Q: Which surface of the target does the binder cover?

A: The target is a DUF982 domain-containing protein from Rhizobium sp. Root1220. The binder, an antibody Fv, covers a helical face of mixed hydrophobic and charged side chains, along with a neighbouring basic loop. All structures and binding outcomes here are computed, not measured.

Q: The target sequence is MRWTAPVAIRIGKRSSEFVHGPDEAIFFLEHRWPCNKGAQFEVARRRCVEAINQLEHPETAREAFIAAADEAKVLA

The starting Fv is VH: EVQLQQSGTVLARPGASVKMSCEASGYTFTKYDIHWVKQRPGQGLEWIGAILPRLNIASYIQKFKGKAKLTAVTSTTSVYMELSSLTNEDSAVYYCTLGQSNGPFAYWGQGTLVTVSA VL: EIVLTQSPVTLSVTPGDSVSLSCRASRDVDNYLHWFQQTSHESPRLLIKYANQRASGIPSRFSGSGSGTDFTLSINSVETEDFGMYFCQQDDEFSYTFGGGTKLEIK

Predicted structure:
Amino acid sequence: MRWTAPVAIRIGKRSSEFVHGPDEAIFFLEHRWPCNKGAQFEVARRRCVEAINQLEHPETAREAFIAAADEAKVLA
Amino acid sequence: EVQLQQSGTVLARPGASVKMSCEASGYTFTKYDIHWVKQRPGQGLEWIGAILPRLNIASYIQKFKGKAKLTAVTSTTSVYMELSSLTNEDSAVYYCTLGQSNGPFAYWGQGTLVTVSA
Amino acid sequence: EIVLTQSPVTLSVTPGDSVSLSCRASRDVDNYLHWFQQTSHESPRLLIKYANQRASGIPSRFSGSGSGTDFTLSINSVETEDFGMYFCQQDDEFSYTFGGGTKLEIK
């Protein structure tokens, strides 16, 4: 399941990446996300799982992911 | 000690499906994702995708979307890969592997040989 | 997609020789480049992580160098157990690309 537009992120010293959907996003949230995860991180994780399970619109997960990326200062 | 124990050799016919397993032990199963790597005879290594066992959610490189399906069973600390619509190109050794703490692949299963023949 | 190009394809040496294996990335991967060894019909073995850090249990005759796009694996005084395939692999991107490999063989 893909978003209509990817979200660009940059985590740590790694190159910027385009995240194309909630299935890709969940891997970054679970394993590469910076420490001190806040409220937007938790919302994004939940929304991405819901979108993967077809319980939520994928674009709602995209909005939540952008908010989490902004919170973590990884929005590119 | 971390161990990844893979299921045995599979002989299959073109068009069929095969399902292989990777049983993990020696670490907290839900803490790390398991990755799958393909190696054709005498050739290099090709990353297929990964699964998050805690969520039973997988991601694949484009080439393997629709070809491979990863699932996890927490009660047996096992991951499964199913390959569908088999062709000769699917004949290979398939490895499961993991890296702790978002690191490189430090632990490998012994591999599962899949042979597809008419 | 990041492409990793390894050279030479095959390297024939006598035990005791010192060798260098090259891996070039199609774009800058910083230090997110790892080296693996595969001997006989065994699973790959992690040798070097993050360009220059030896993995646990790896002999000091193995060393890595480089950053960005050009990386080198060096083996000082090759031993008979060292013959086999060597692969580089990147995880700068989540796609985890491998190089095509270099075969180190006895001559």

How do they meet?

A: H: and L: mark the antibody's heavy and light chains, each numbered sequentially. Unprefixed residues are the target's, so H31 is a target histidine. CDR-H2 lies across I26, F27, E30 and I52, and CDR-H1 meets H31. The light chain covers K13, R14 and S15 in the loop and reaches F27, F28 and R32.

Q: What does H:L52F+H:L55I+H:I57N+L:Y32P do?

A: It is predicted to destabilize the complex greatly, leaving no reliable pose. The three CDR-H2 residues originally cover I26, F27, E30, H31 and I52, while L:Y32 rests against K13 and R14. Reshaping two leucines, making an isoleucine polar and replacing a ring with proline could each spoil that fit.

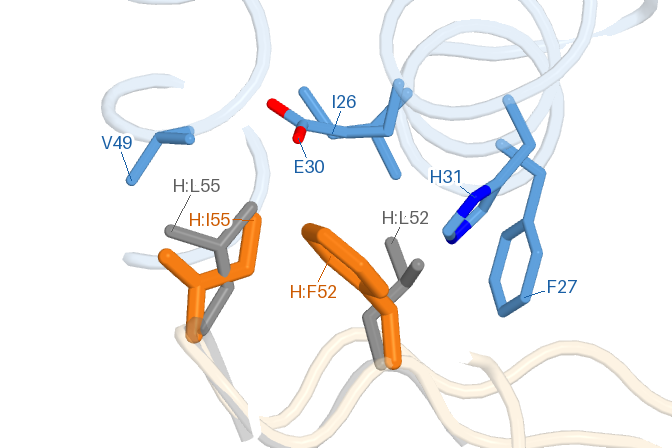
H:L52F and H:L55I overlaid on the earlier pose near I26, F27, E30 and H31, with old side chains gray, new ones orange and target residues blue. In every panel, a dashed line is a polar contact in that particular model; the discussion ignores those that don't recur across predictions.

Q: And H:A50F+L:Y96E?

A: The pair is predicted to destabilize the complex severely, and its placement is uncertain. Little H:A50 sits against F27, where a phenyl ring may not fit. L:Y96 hydrogen bonds to R32, and glutamate, despite its complementary charge, may lack the reach to replace it.

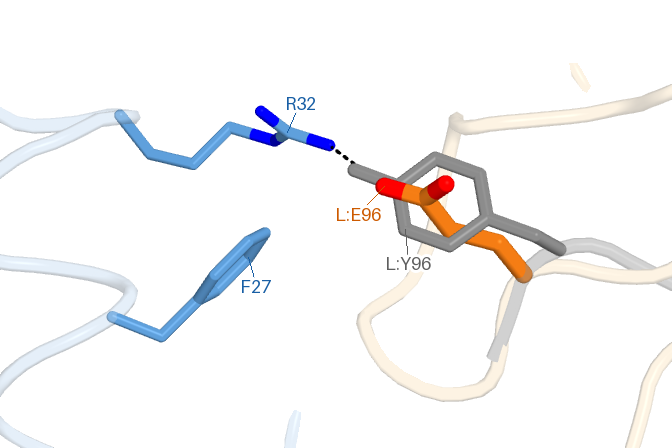
L:Y96E beside F27 and R32.

Q: How does H:I57L+H:A58V+L:F94Y fare?

A: These modest swaps are predicted to destabilize the complex sharply, with no dependable structure to inspect. In the starting design, H:I57 contacts I52, H:A58 grazes D23 and F27, and L:F94 nestles against F27 and F28. An added hydroxyl or altered branching may be awkward around those rings.

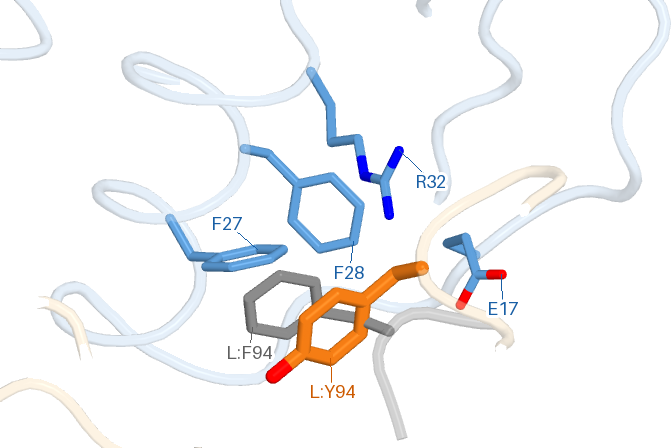
L:F94Y among E17, F27, F28 and R32.

Q: What about H:D33R+H:L52I+H:A58L+L:Y32F?

A: A large destabilization is predicted, and the binding geometry is unresolved. H:D33 lies against H31, so arginine there would bring positive charge toward neighbouring R32. The other swaps reshape the contact with I26 and F27, enlarge H:A58 and remove a hydroxyl from the ring beside K13 and R14. Their effects cannot be separated.

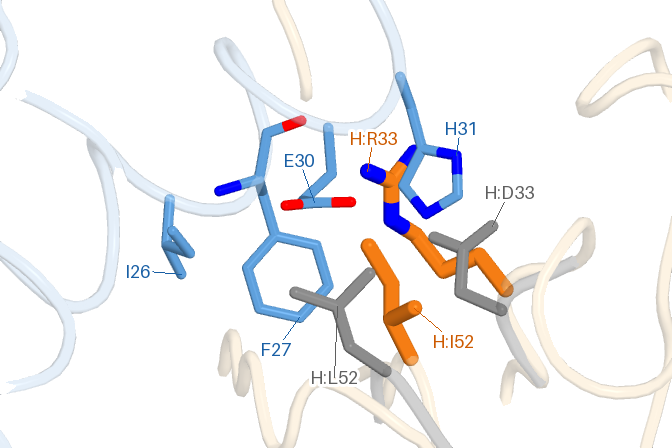
H:L52I and H:D33R overlaid on the earlier pose, with I26, F27, E30 and H31.

Q: What comes of H:Y32Q+H:D33F+L:Y96G?

A: It is predicted to destabilize the complex heavily, without a trustworthy pose. H:Y32 only brushes H31, but phenylalanine at H:33 replaces a small acid beside that histidine with a bulky ring. Glycine at L:96 removes the side chain that bonds to R32, perhaps leaving the arginine without a partner.

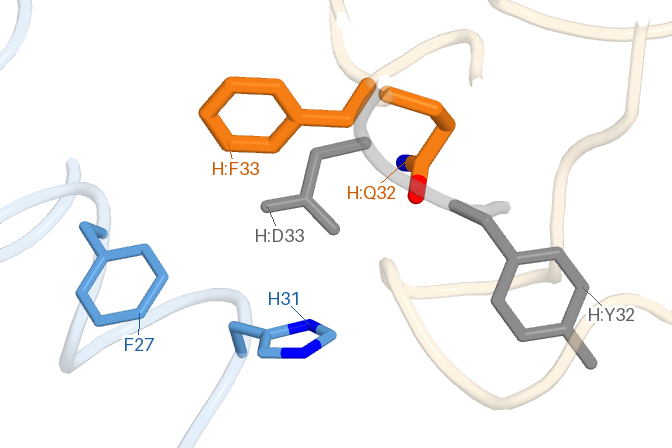
H:D33F and H:Y32Q near F27 and H31.

Q: And H:R54Q+L:E93H+L:F94D?

A: This set is predicted to destabilize the complex greatly, and no clear arrangement emerges. Glutamine relieves H:R54's like-charge approach to R45 but cannot form its salt bridge with E30. L:E93 only skims E17 and R32, whereas aspartate at L:94 replaces a ring against F27 and F28 with a charge, probably a poor match.

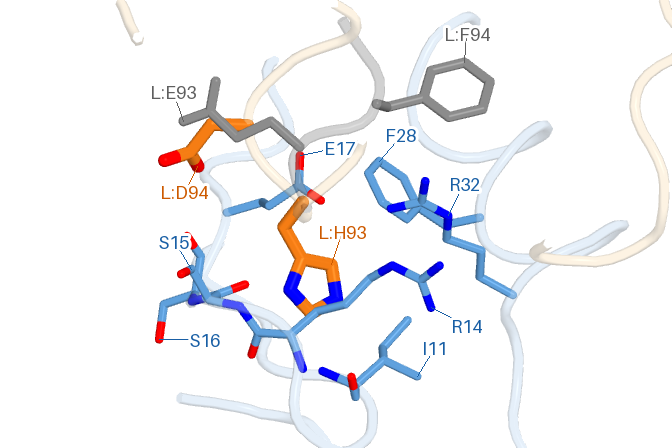
L:F94D and L:E93H overlaid on the earlier pose, near R14, E17, F28 and R32.

Q: What does H:N102D+H:A106Q do?

A: It is predicted to leave the complex about as stable as before, so neither swap is kept. In CDR-H3, H:N102 grazes R14, H31 and R32, and the aspartate forms a salt bridge with R14. H:106 has no lasting target contact either way. The bridge may add little because L:D91 already pairs with R14.

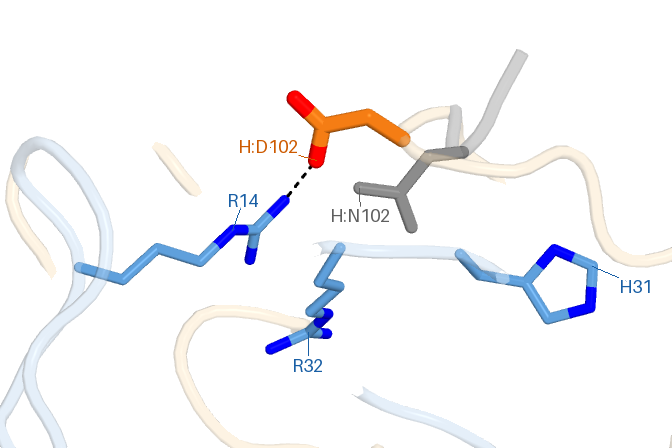
H:N102D beside R14, H31 and R32.

Q: How about H:Y32R+H:I51W+H:R54L+L:D91T?

A: Together they are predicted to destabilize the complex severely, leaving the pose in doubt. Two salt bridges become impossible, H:R54 with E30 and L:D91 with R14, which is a plausible cause. The set also puts positive charge near H31 and a large tryptophan where H:I51 just brushes F27.

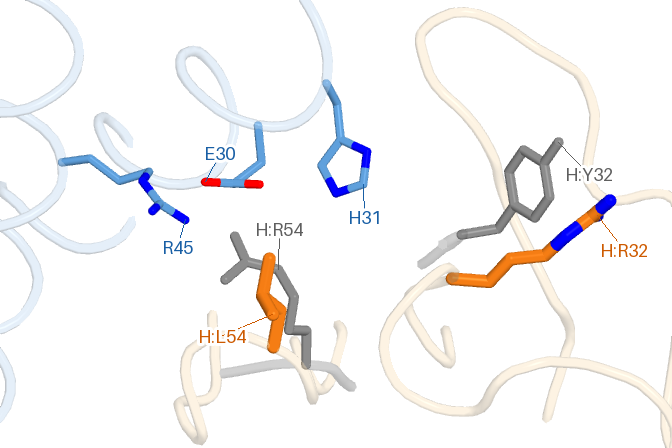
H:R54L and H:Y32R with E30, H31 and R45.

Q: What follows from H:D33E+H:G99L+L:D92V?

A: This trial is predicted to stabilize the complex greatly, and it replaces the start as the current lead. H:D33 simply rests on H31, whereas the longer glutamate also hydrogen bonds to it, contacts F27 and forms a salt bridge with R32. H:L99 grazes R32, where glycine has no steady contact. L:V92 gives up the aspartate's hydrogen bonds to S15.

Elsewhere, H:S59 gains a hydrogen bond to D23, while L:D91 loses its backbone bond to R32. The extra reach of H:E33 is the likeliest explanation, though no variant isolates it.

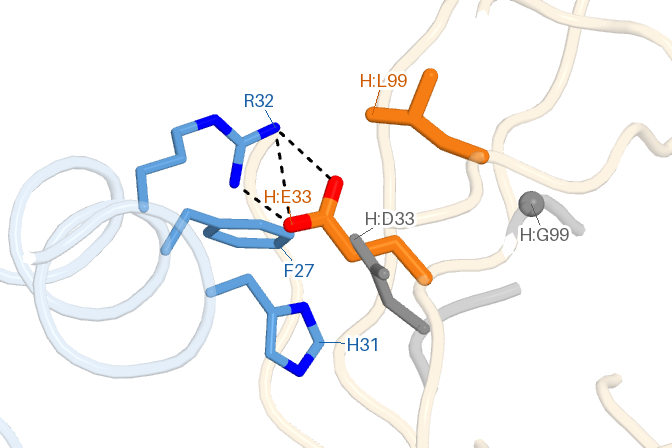
H:D33E and H:G99L beside F27, H31 and R32.

Q: On that design, what does H:L52I+H:S59W+L:R27K+L:D91M do?

A: It is predicted to destabilize the complex sharply, and the Fv has no settled position. Tryptophan may crowd the spot where H:S59 meets D23 and F27, and methionine cannot keep L:D91's salt bridge to R14. Isoleucine moves the branch of H:L52, which lies over I26 and F27. L:R27 has no regular contact to lose.

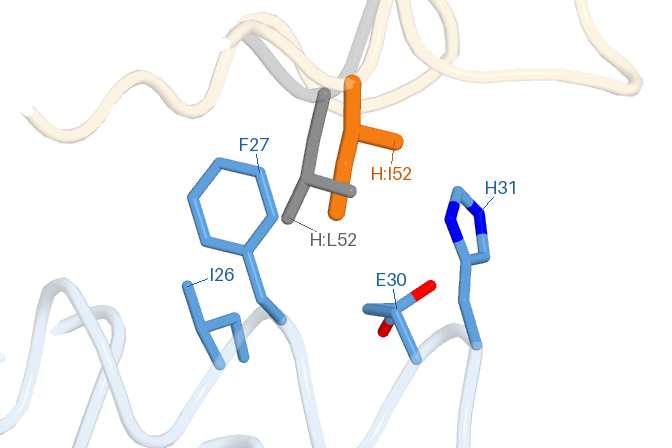
H:L52I overlaid on the earlier pose, against I26, F27, E30 and H31.

Q: And H:L55H+L:V92E?

A: The pair is predicted to destabilize the complex greatly. Histidine at H:55 gains a hydrogen bond to E30 but loses leucine's contact with I26. Glutamate at L:92 hydrogen bonds to S15, which valine only skims. The new polar bonds may not repay the cost of shedding water and uncovering I26.

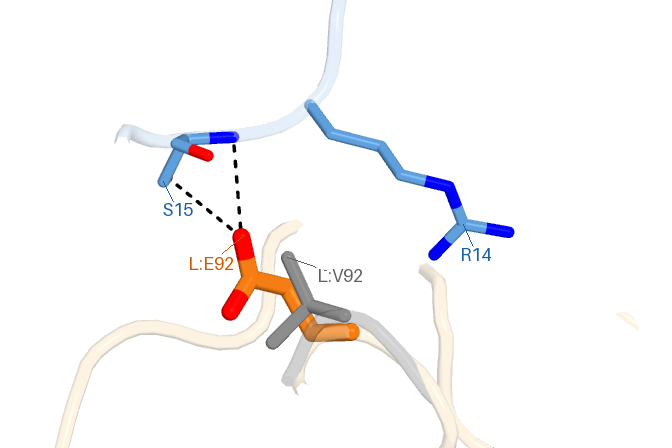
L:V92E next to R14 and S15.

Q: What about H:K31E+H:L55Y+L:N31E+L:A55E?

A: These are predicted to stabilize the complex, and all four enter the current lead. Tyrosine at H:55 keeps leucine's contacts with I26 and E30, reaches V49, and hydrogen bonds to E30 and R45. It may suit this mixed patch by adding polar bonds while still covering I26.

H:E31 makes a backbone hydrogen bond to H31, which the lysine merely grazes, though H:E33 loses its own bond there. Neither new light-chain glutamate touches the target steadily, and the gain belongs to the set.

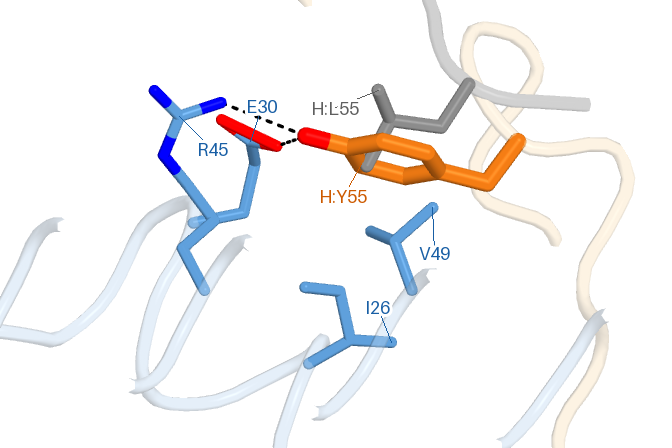
H:L55Y among I26, E30, R45 and V49.

Q: How does H:E33Q+H:Y55L+H:I57V compare?

A: It is predicted to destabilize the complex heavily, with no credible pose. Glutamine keeps H:E33's length but lacks the charge for a salt bridge with R32. Leucine at H:55 cannot make tyrosine's hydrogen bonds, and valine shortens the side chain against D23 and I52. Since an earlier lead accommodates H:L55, the lost charge is a reasonable suspect.

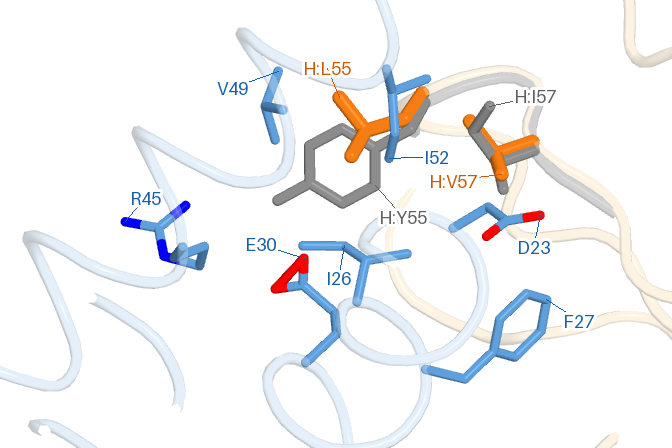
H:Y55L and H:I57V overlaid on the earlier pose, near D23, I26, E30, R45 and I52.

Q: And H:L52A+H:Y55F+H:L99I?

A: Again the swaps are predicted to destabilize the complex greatly, and the modelled placement is unreliable. Alanine probably leaves a gap where H:L52 covers I26, F27 and E30. Phenylalanine removes the H:Y55 hydroxyl that bonds to E30 and R45, and isoleucine reshapes a side chain that only brushes R32.

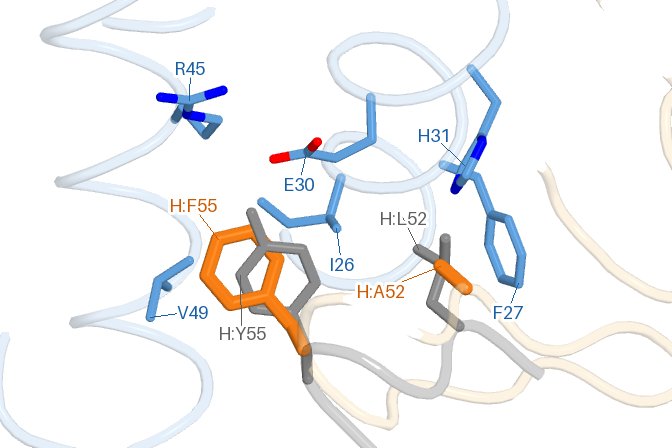
H:Y55F and H:L52A with I26, F27, E30, R45 and V49.

Q: What does H:H35N+H:I51V+H:A58Y+L:D30S do?

A: A large destabilization of the complex is predicted. H:35 and H:51 lose faint contacts with R32 and F27 respectively, and H:Y58 grazes F27 just as alanine does. Serine at L:30 loosens the contact with K13 and removes a complementary charge.

Beyond the swaps, H:R54 loses its salt bridge to E30, H:E33 leaves H31, and H:I57 moves from I52 toward I26 and F27. These peripheral residues may therefore help position the loops.

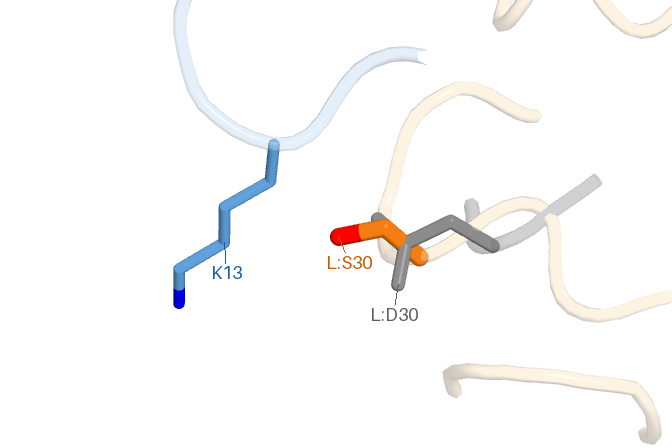
L:D30S beside K13.

Q: What about H:I57V+L:Y32F?

A: The pair is predicted to stabilize the complex and joins the current lead. H:V57 still lies against D23 and I52, and L:F32 against K13 and R14, so the contacts do not explain the gain. Each swap appears earlier in a destabilizing set, which shows how companions can obscure a swap's effect.

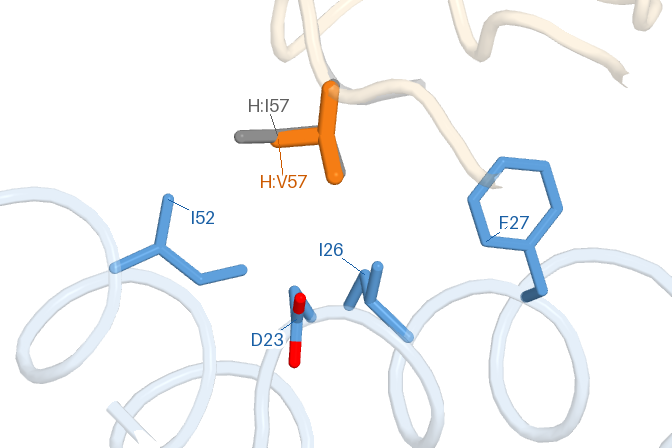
H:I57V near D23, I26, F27 and I52.

Q: And H:Y32I+H:I51V+L:F94L?

A: This is predicted to destabilize the complex, so the current lead stays. The heavy-chain swaps keep their light touches on H31 and F27. Leucine at L:94 retains a backbone hydrogen bond to E17 but loses phenylalanine's packing against F27 and R32. That loss may outweigh new bonds from H:N102 to H31 and L:E93 to S15.

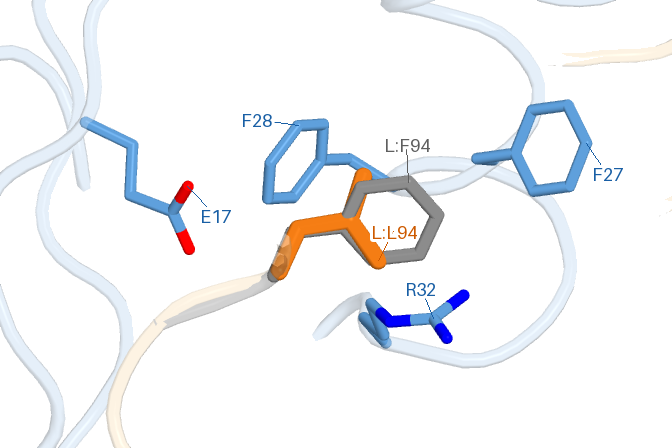
L:F94L with E17, F27, F28 and R32.

Q: Which design is best overall?

A: The one carrying H:K31E+H:D33E+H:L55Y+H:I57V+H:G99L+L:N31E+L:Y32F+L:A55E+L:D92V. It has a confidently modelled interface and is predicted to form a far more stable complex than the start.

Its sequence is VH: EVQLQQSGTVLARPGASVKMSCEASGYTFTEYEIHWVKQRPGQGLEWIGAILPRYNVASYIQKFKGKAKLTAVTSTTSVYMELSSLTNEDSAVYYCTLLQSNGPFAYWGQGTLVTVSA VL: EIVLTQSPVTLSVTPGDSVSLSCRASRDVDEFLHWFQQTSHESPRLLIKYANQRESGIPSRFSGSGSGTDFTLSINSVETEDFGMYFCQQDVEFSYTFGGGTKLEIK

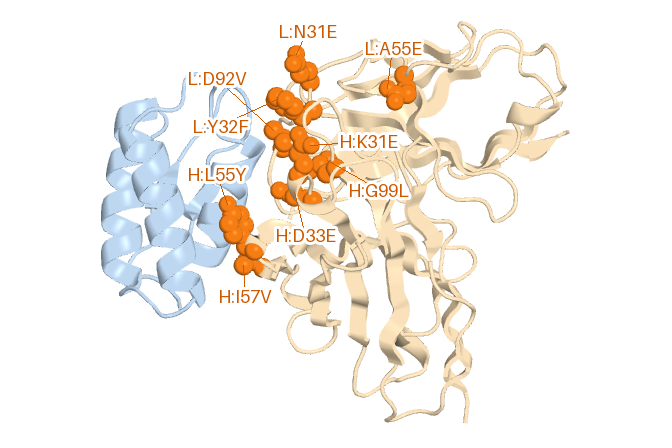
The whole final complex, with the target pale blue, the binder pale orange and side chains that differ from the start as orange spheres.

Q: What does this target want from a binder?

A: The predictions favor hydrophobic cover for I26, F27 and I52, bordered by well-placed charges. The cover comes from small H:A50 and H:S59, leucine at H:52, valine at H:57 and phenylalanine at L:94. Tyrosine at H:55 spans I26 and V49 while bonding to E30, though its bond to R45 does not persist in the final model.

Around that patch, they favor the long acid H:E33 and the hydroxyl of L:Y96 for R32, the base H:R54 for E30, and the acid L:D91 for R14. L:D30 and the ring of L:F32 meet K13, L:V92 lies against R14, and H:E31 bonds to H31 through its backbone.

They argue against crowding F27, replacing H:L52 or L:F94, removing those salt bridges, and trading hydrophobic cover for hydrogen bonds alone. Because every trial combines swaps, these single-position preferences remain inferences.